Q: How does a small protein hold on to a surface where greasy loops lie among both acids and arginines? That is the problem at this site on 1-phosphatidylinositol phosphodiesterase from Burkholderiaceae.

The target is: MRPALSQPTVSPIDWMSAIDGSRLLSALTLPGSHDTCAYTVDDRLARTQHATLDDQLHHGVRVLDIRCRHQRDRFAIHHGGISLGLSFDDVIRTCAQFLARHPSESIVMSVKDEWPARDCVRAFAATFEWYVERHAAVRWHFASDLPLLEAVRGSIVLLRRFASDKPLGIDLTAWPDNETFDIDDMPAPFTIQDEFRVPVPASIAYKWRAIDSLLDLAPGLCDERWVINFCSGTGMAAPPVVVACGDTQHRGIHDQLAERLATRPQACGTMLLDFCDWRDWRLVDALIDCNGSR

The starting minibinder, of 78 residues, is: MEKEDVEKLIKELKKIGNGKEYDEALEEFKKELEELYEKRPEPNNSEIVKIFDKFFKKAKDVIKDPEQLEDFFYKIFK

Predicted structure:
């Protein structure tokens, strides 16, 4: 029996190289980041990550939460109303460079239409496709069903959180606010925990219960549906770093998740983290290891 | 965030709360943002967020209906 705190059995840079390609991508335990690009801002209310996108990819993060404001027929990367000073070109370029060097890997990219558009003459989806054409060397996977890992190695799989009048990736537009919910009757069924409201640090315990409850269900669900479990939360009195990492009086999410994974390794589905570099990437390493312990 | 976005948000905040202390917090918020945009056309995101954070800290203690202020907070920071 391997020690629970050992290093991953494969390099986090290309850990998907060791995975049987006949498995569904969604059946893997996938480390992800919430508001992936919110490392560019200093304020505790707006910041959700310390590591750059490139660092996240090189340490094993494979599910990205990319939020775009449509401005002047371009995409600016946003966290809510806050511009992060990056363009969608920056995001695609970083992903393309990573996949070119590590073609065993697949990136899942959730793209969300976020914050009211400004000065646009085309739909969000038209601008998205303009970016795809602009970066023609990048392979995208736009099918609507759950892909096998082998079919998507070297490519970006689109989870679409924006309107489209034609098929384009996996449609996640039916997304209620601050809920745990199912999306059924589609080629790609989902169960998603997105209860992000944590008004005060004492409410971290309720957020943990939501995460923990979906972890209990995930091993029974992941072979048939995509499980997405957001570990991120915020509130006016509970900045993202307090929710994730705790404070002197309140245990954060990350300590509880680390304990759970050390005690009961399991198929988790997709786990979206704030501050995914916490304690030298301990959680990302533990999630990658869950793919080996099955 | 552009100046026009901020102007719309200030109008929303005027509808959410009332009272002397709330109106004072909102007026300070407006003045700080006006001063920031006068200093530069595209303010630093950290400067904008600090002004929002300062406003939320003051407003939550004096607003009569905190749920509307919370919904507004999540519009900006979710």
């Amino acid at each position: 029996m391997r020690p629970a705190l050992s290093q991953p059995t494969v390099s986090p840079i290309d850990w998907m190289s060791a995975i049987d390609g006949s498995r569904l991508l969604s059946a893997l335990t996938l480390p992800g980041s919430h508001d992936t690009c919110a490392y560019t801002v200093d304020d505790r209310l707006a910041r959700t990550q310390h590591a750059t996108l490139d660092d996240q990819l090189h340490h094993g993060v494979r599910v990205l939460d990319i939020r775009c404001r449509h401005q002047r027929d371009r995409f600016a990367i946003h966290h809510g109303g806050i511009s992060l000073g990056l363009s969608f070109d920056d995001v695609i370029r970083t992903c393309a460079q990573f996949l070119a060097r590590h073609p065993s890997e697949s990136i899942v990219m959730s793209v969300k239409d976020e914050w009211p558009a400004r000065d646009c003459v085309r739909a969000f989806a038209a601008t998205f496709e303009w970016y795809v054409e602009r970066h023609a060397a990048v392979r995208w996977h736009f099918a609507s069903d759950l892909p096998l890992l082998e079919a998507v190695r070297g490519s970006i799989v689109l989870l679409r959180r924006f309107a489209s009048d034609k098929p384009l990736g996996i449609d996640l537009t039916a997304w209620p606010d601050n809920e745990t919910f199912d999306i059924d009757d589609m080629p790609a069924p989902f169960t998603i925990q997105d209860e992000f409201r944590v008004p005060v640090p004492a409410s971290i315990a309720y957020k943990w219960r939501a995460i923990d409850s979906l972890l209990d269900l995930a091993p029974g669900l992941c072979d048939e549906r995509w499980v997405i479990n957001f570990c991120s939360g915020t509130g006016m009195a509970a900045p993202p770093v307090v929710v994730a990492c705790g404070d002197t009086q309140h245990r954060g999410i990350h300590d509880q998740l680390a304990e759970r994974l050390a005690t009961r390794p399991q198929a988790c589905g997709t786990m979206l983290l704030d501050f995914c570099d916490w304690r030298d990437w301990r959680l990302v390493d533990a999630l990658i290891d869950c793919n080996g312990s099955r | 965030m552009e100046k026009e976005d901020v102007e719309k948000l200030i109008k929303e905040l005027k509808k959410i709360g009332n009272g002397k202390e709330y109106d004072e917090a909102l007026e300070e918020f407006k003045k700080e943002l006006e001063e920031l945009y006068e200093k530069r056309p595209e303010p630093n995101n950290s400067e904008i967020v600090k002004i929002f954070d300062k406003f939320f800290k003051k407003a939550k203690d004096v607003i009569k209906d905190p749920e509307q202020l919370e919904d507004f907070f999540y519009k900006i920071f979710k």

A: It has to cover the nonpolar side chains while giving nearby charges suitable partners or access to water. Every structure and binding outcome here is computed, not measured.

Q: Call the best design so far the parent. The first trial puts lysine in place of Gln68, a binder residue in helix 4 with no lasting target contact. Is that an upgrade?

A: No, it is predicted to be more of a sidegrade, so the parent stays. Lysine finds no steady partner either, which probably explains it.

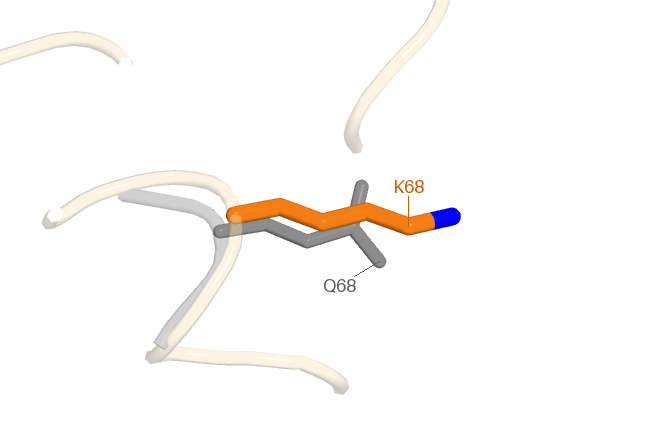
Lysine in place of Gln68, with no target residue near enough to draw; close-ups show old side chains gray, new ones orange and target residues blue. Here and below, any dashes link polar atoms that lie close in one sampled model; the text follows the consensus of the predictions, so the two can differ.

Q: Next come glutamine in place of Glu4 in helix 1, and glutamate in place of Asp71 and valine in place of Phe77 in helix 4. The original acids pair with target Arg118 and Arg197, respectively. Phe77 rests against target Leu45, Ala46 and Ile82, with a backbone hydrogen bond to His79. Is this combination neutral for binding?

A: No, it's predicted to be detrimental, and is dropped. Glu71 keeps its salt bridge, but Gln4 only grazes Arg118, and Val77 hardly reaches the target. Valine probably underfills the ring's nonpolar niche, though no single mutation can be blamed.

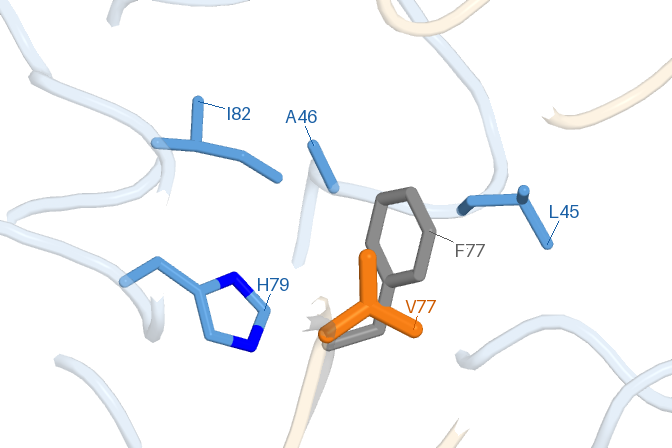
Valine in place of Phe77, with target Leu45, Ala46, His79 and Ile82.

Q: Take glutamate in place of Lys8 in helix 1, asparagine in place of Glu38 in helix 2, and histidine in place of Asp53 in helix 3. Only Asp53 has a steady contact, with target Leu45. Would this variant lose grip?

A: No, its predicted grip tightens, and it becomes the parent. Glu8 forms a salt bridge with target Arg118, which binder Glu4 largely releases. His53 lies against target Leu45 and Asp43, hydrogen bonding to the latter, while Asn38 makes no steady contact. Better charge matching at both patches plausibly helps, but the contributions can't be separated.

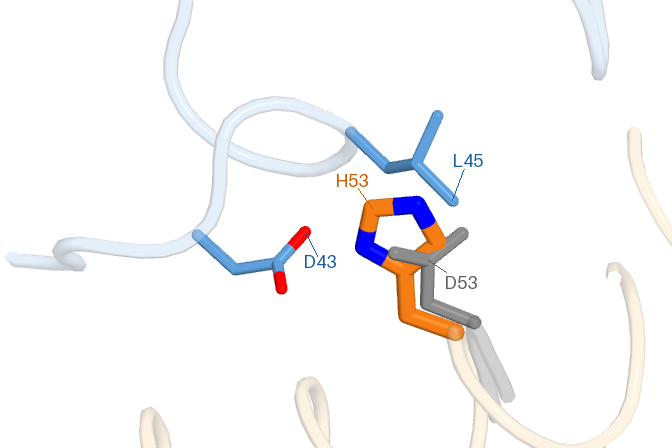
Histidine in place of Asp53, with target Asp43 and Leu45.

Q: Glu4 in helix 1 now just brushes target Arg118. Is isoleucine in place of Glu4 an upgrade?

A: No, a predicted downgrade, so glutamate stays. Isoleucine leans on Arg118, but binder Glu2 loses its salt bridge to that arginine. An acid may suit this positive patch even without close contact.

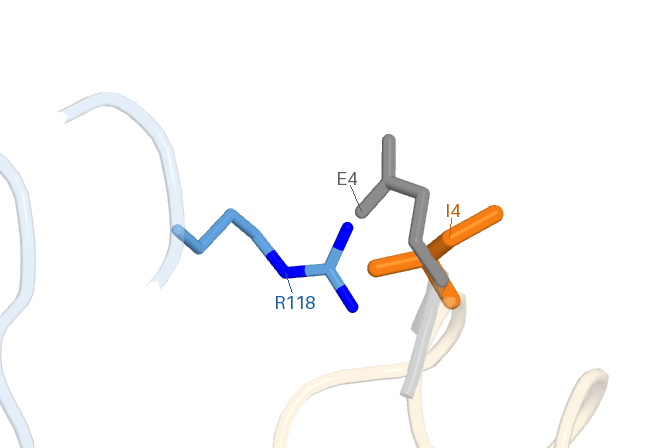
Isoleucine in place of Glu4, with target Arg118.

Q: Lys60 in helix 3 skims target Met236 and Ala237. Is arginine in place of Lys60 a neutral change?

A: Yes, neutral as modelled, and not adopted. Arginine settles against both and hydrogen bonds to the Met236 backbone. The cost of immobilizing a flexible side chain may cancel that gain.

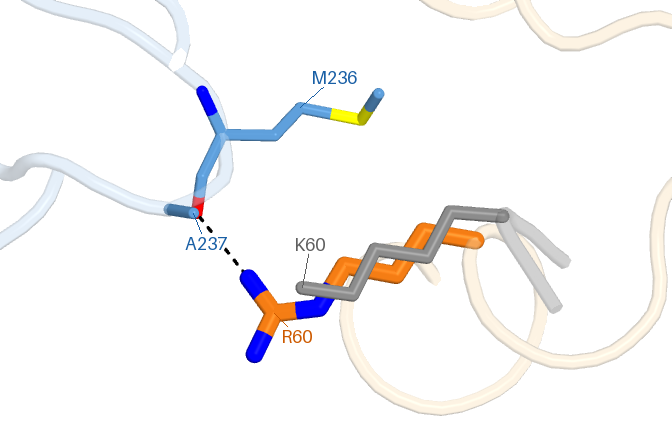
Arginine in place of Lys60, with target Met236 and Ala237.

Q: Consider phenylalanine in place of Met1 and lysine in place of Glu2 in the opening loop, plus alanine in place of Asp71. Met1 touches target Gly81, Glu2 bonds with target Gln71, Arg72 and Arg118, and Asp71 pairs with target Arg197. Would the grip weaken?

A: Yes, it is predicted to loosen greatly, and the parent stands. Phe1 contacts target Gly81 and Ile82, but Lys2 brings positive charge beside Arg72, and Ala71 has no partner. Lost salt bridges and added repulsion are likely causes, though the trial isolates neither.

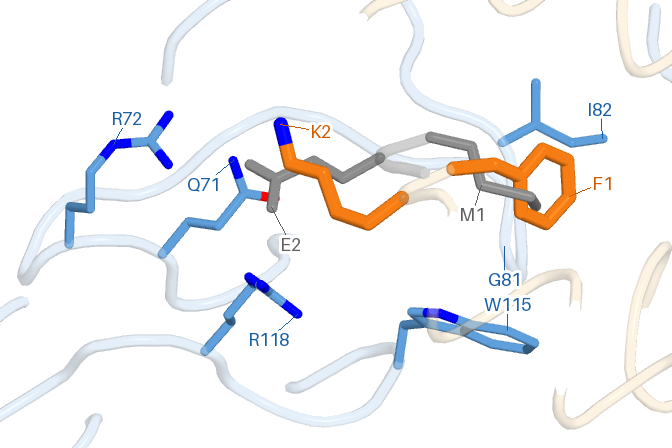
Lysine in place of Glu2 and phenylalanine in place of Met1, with target Gln71, Arg72, Gly81, Ile82, Trp115 and Arg118.

Q: Val49 in helix 3 sits against target Asp43, Ala46 and Ile82. Is alanine in place of Val49 an upgrade?

A: Yes, a predicted upgrade, and it carries forward. Alanine gives up Ala46 but still meets Asp43 and Ile82. A smaller side chain may let the helix seat more comfortably against these loops.

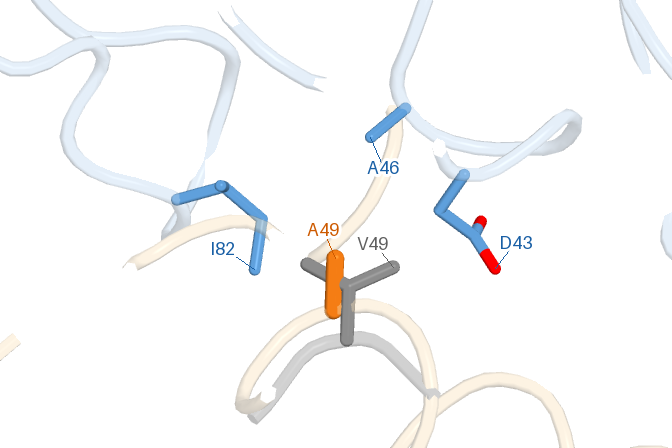
Alanine in place of Val49, with target Asp43, Ala46 and Ile82.

Q: Asn18, in a binder loop, has no stable target contact. Is glutamate in place of Asn18 neutral for binding?

A: Yes, neutral in the predictions, leaving the parent unchanged. Glutamate also lacks a partner, and is probably too distant to matter.

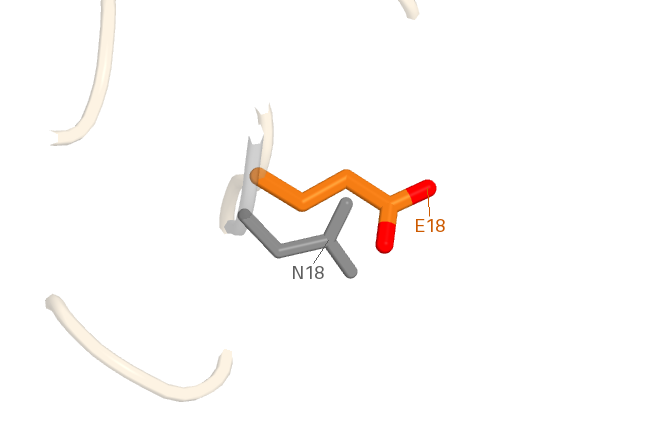
Glutamate in place of Asn18, with no target residue close enough to show.

Q: Now take glutamine in place of Asn45 and tryptophan in place of Ala49 in helix 3, with glutamate in place of Lys78 at the binder's tail. Asn45 hydrogen bonds to the backbone of target Ser83, and Ala49 meets target Asp43 and Ile82. Lys78 pairs with target Asp177 and contacts His79 and Phe196. Would this variant lose grip?

A: Yes, its computed grip loosens, so it is set aside. Gln45 touches Ser83 without the hydrogen bond, Trp49 retains only Ile82, and Glu78 faces the like charge of Asp177. Binder Ser46 and Lys50 also lose their bonds to target Asp42. Crowding and repulsion could both contribute.

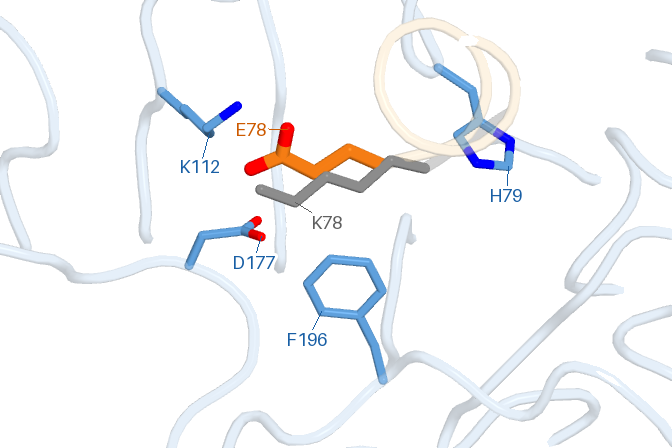
Glutamate in place of Lys78, with target His79, Lys112, Asp177 and Phe196.

Q: Phe56 in helix 3 presses on target Met236. Is proline in place of Phe56 an upgrade?

A: No, a severe predicted downgrade, and phenylalanine stays. Proline scarcely reaches Met236, and binder Lys60 and Glu70 lose contact with it too. Lacking a backbone amide hydrogen, proline probably distorts the helix besides removing the ring.

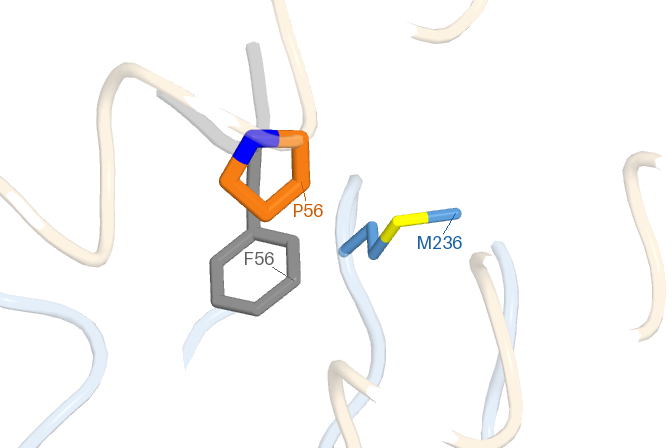
Proline in place of Phe56, with target Met236.

Q: Asn45 in helix 3 touches target Ser83 and bonds to its backbone. Is glycine in place of Asn45 a neutral change?

A: No, it's predicted to be beneficial, and joins the parent. Glycine makes only glancing contact with target Val41, Ile82 and Ser83, so the contacts don't explain the gain. Relief of crowding is one possibility.

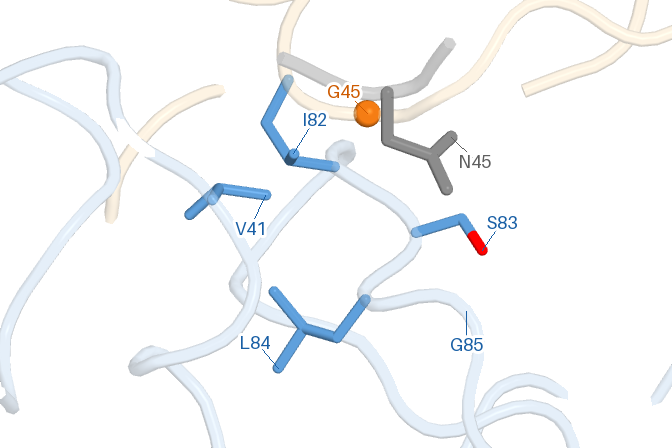
Glycine in place of Asn45, with target Val41, Ile82, Ser83, Leu84 and Gly85.

Q: Phe52 in helix 3 has no consistent target contact. With tyrosine in place of Phe52, would the binder lose grip?

A: Yes, its modelled grip loosens, and the mutation is discarded. Tyrosine reaches target Ile82, but binder Met1 leaves target Gly81 and binder Glu2 loses its salt bridge to target Arg118. Accommodating the hydroxyl may displace the opening loop.

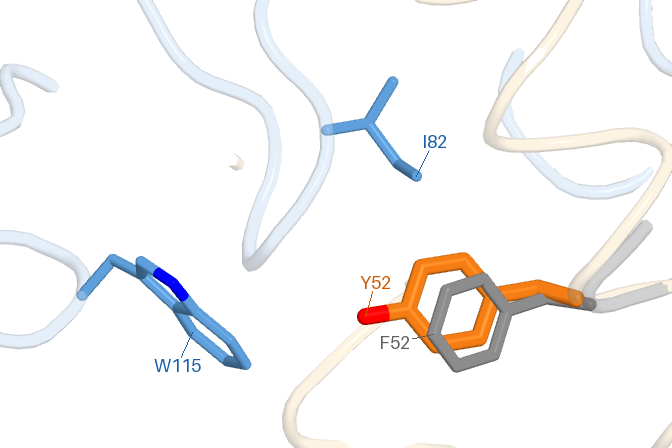
Tyrosine in place of Phe52, with target Ile82 and Trp115.

Q: The binder's terminal Lys78 pairs with target Asp177, lies against Phe196 and now bonds backbone to backbone with Gly80. Is histidine in place of Lys78 an upgrade?

A: No, more of a sidegrade by prediction, so lysine remains. Histidine keeps the Gly80 and Phe196 contacts without the salt bridge, suggesting that the bridge is dispensable.

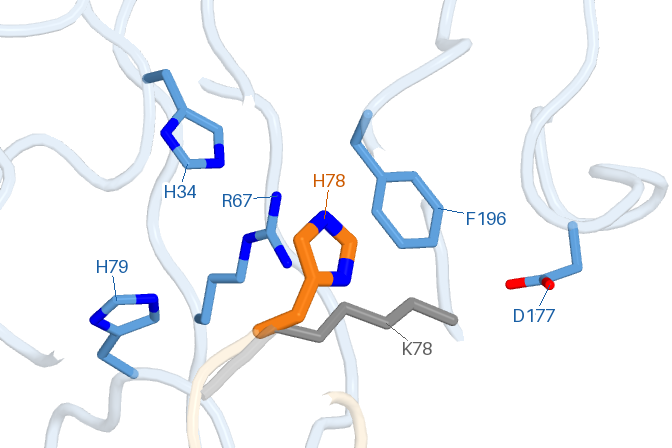
Histidine in place of Lys78, with target His34, Arg67, His79, Asp177 and Phe196.

Q: Leu9 in helix 1 rests on target Trp115. Is asparagine in place of Leu9 neutral for binding?

A: Yes, neutral as computed, and leucine is retained. Asparagine only brushes Trp115, but binder Met1 moves against that ring, perhaps compensating.

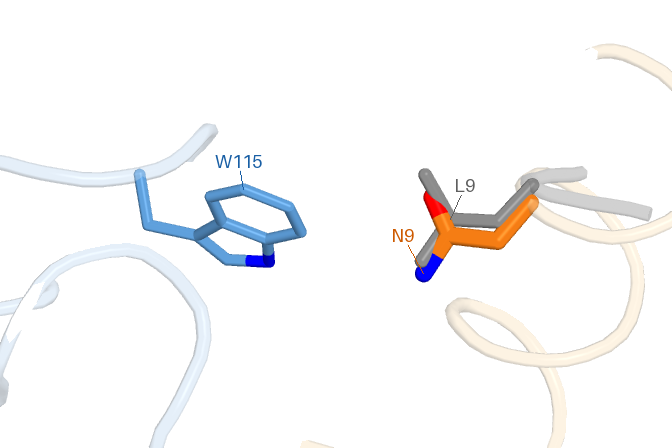
Asparagine in place of Leu9, with target Trp115.

Q: Which design comes out best overall?

A: The one carrying Glu8, Asn38, Gly45, Ala49 and His53. It is predicted to bind far better than the start, with a confidently modelled interface.

Its sequence is: MEKEDVEELIKELKKIGNGKEYDEALEEFKKELEELYNKRPEPNGSEIAKIFHKFFKKAKDVIKDPEQLEDFFYKIFK

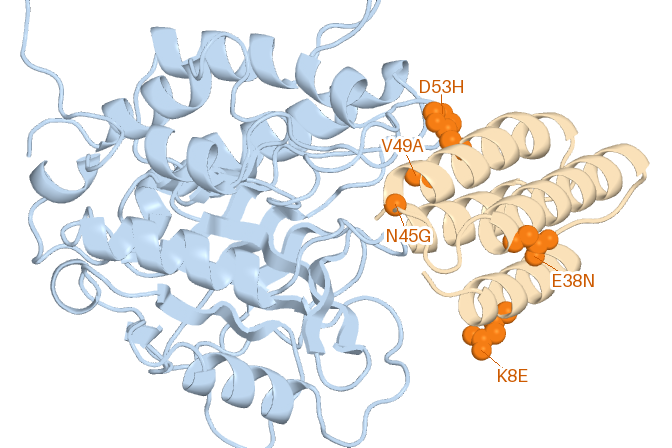
The whole final complex, with the target pale blue, the binder pale orange and side chains that differ from the start as orange spheres.

Q: What does this target want from a binder?

A: The predictions favor a nonpolar center, with binder Phe56, Leu69, Phe73, Ile76 and Phe77 covering target Leu45, Ile82 and Met236, and binder Tyr74 against target Phe196. Most of these are never varied, so their importance is inferred from contacts.

Around that center, they favor matched polar groups: binder acids at 2, 5 and 8 facing target Arg69, Arg72 and Arg118, an acid at 71 facing target Arg197, and binder Ser46, Lys50 and His53 meeting target Asp42 and Asp43. Binder positions 45 and 49 do best small, while 78 accepts lysine or histidine.

They disfavor proline at 56, tyrosine at 52 and isoleucine at 4. Less certainly, since these mutations come in groups, they argue against shrinking Phe77, enlarging Ala49 or placing like charges together.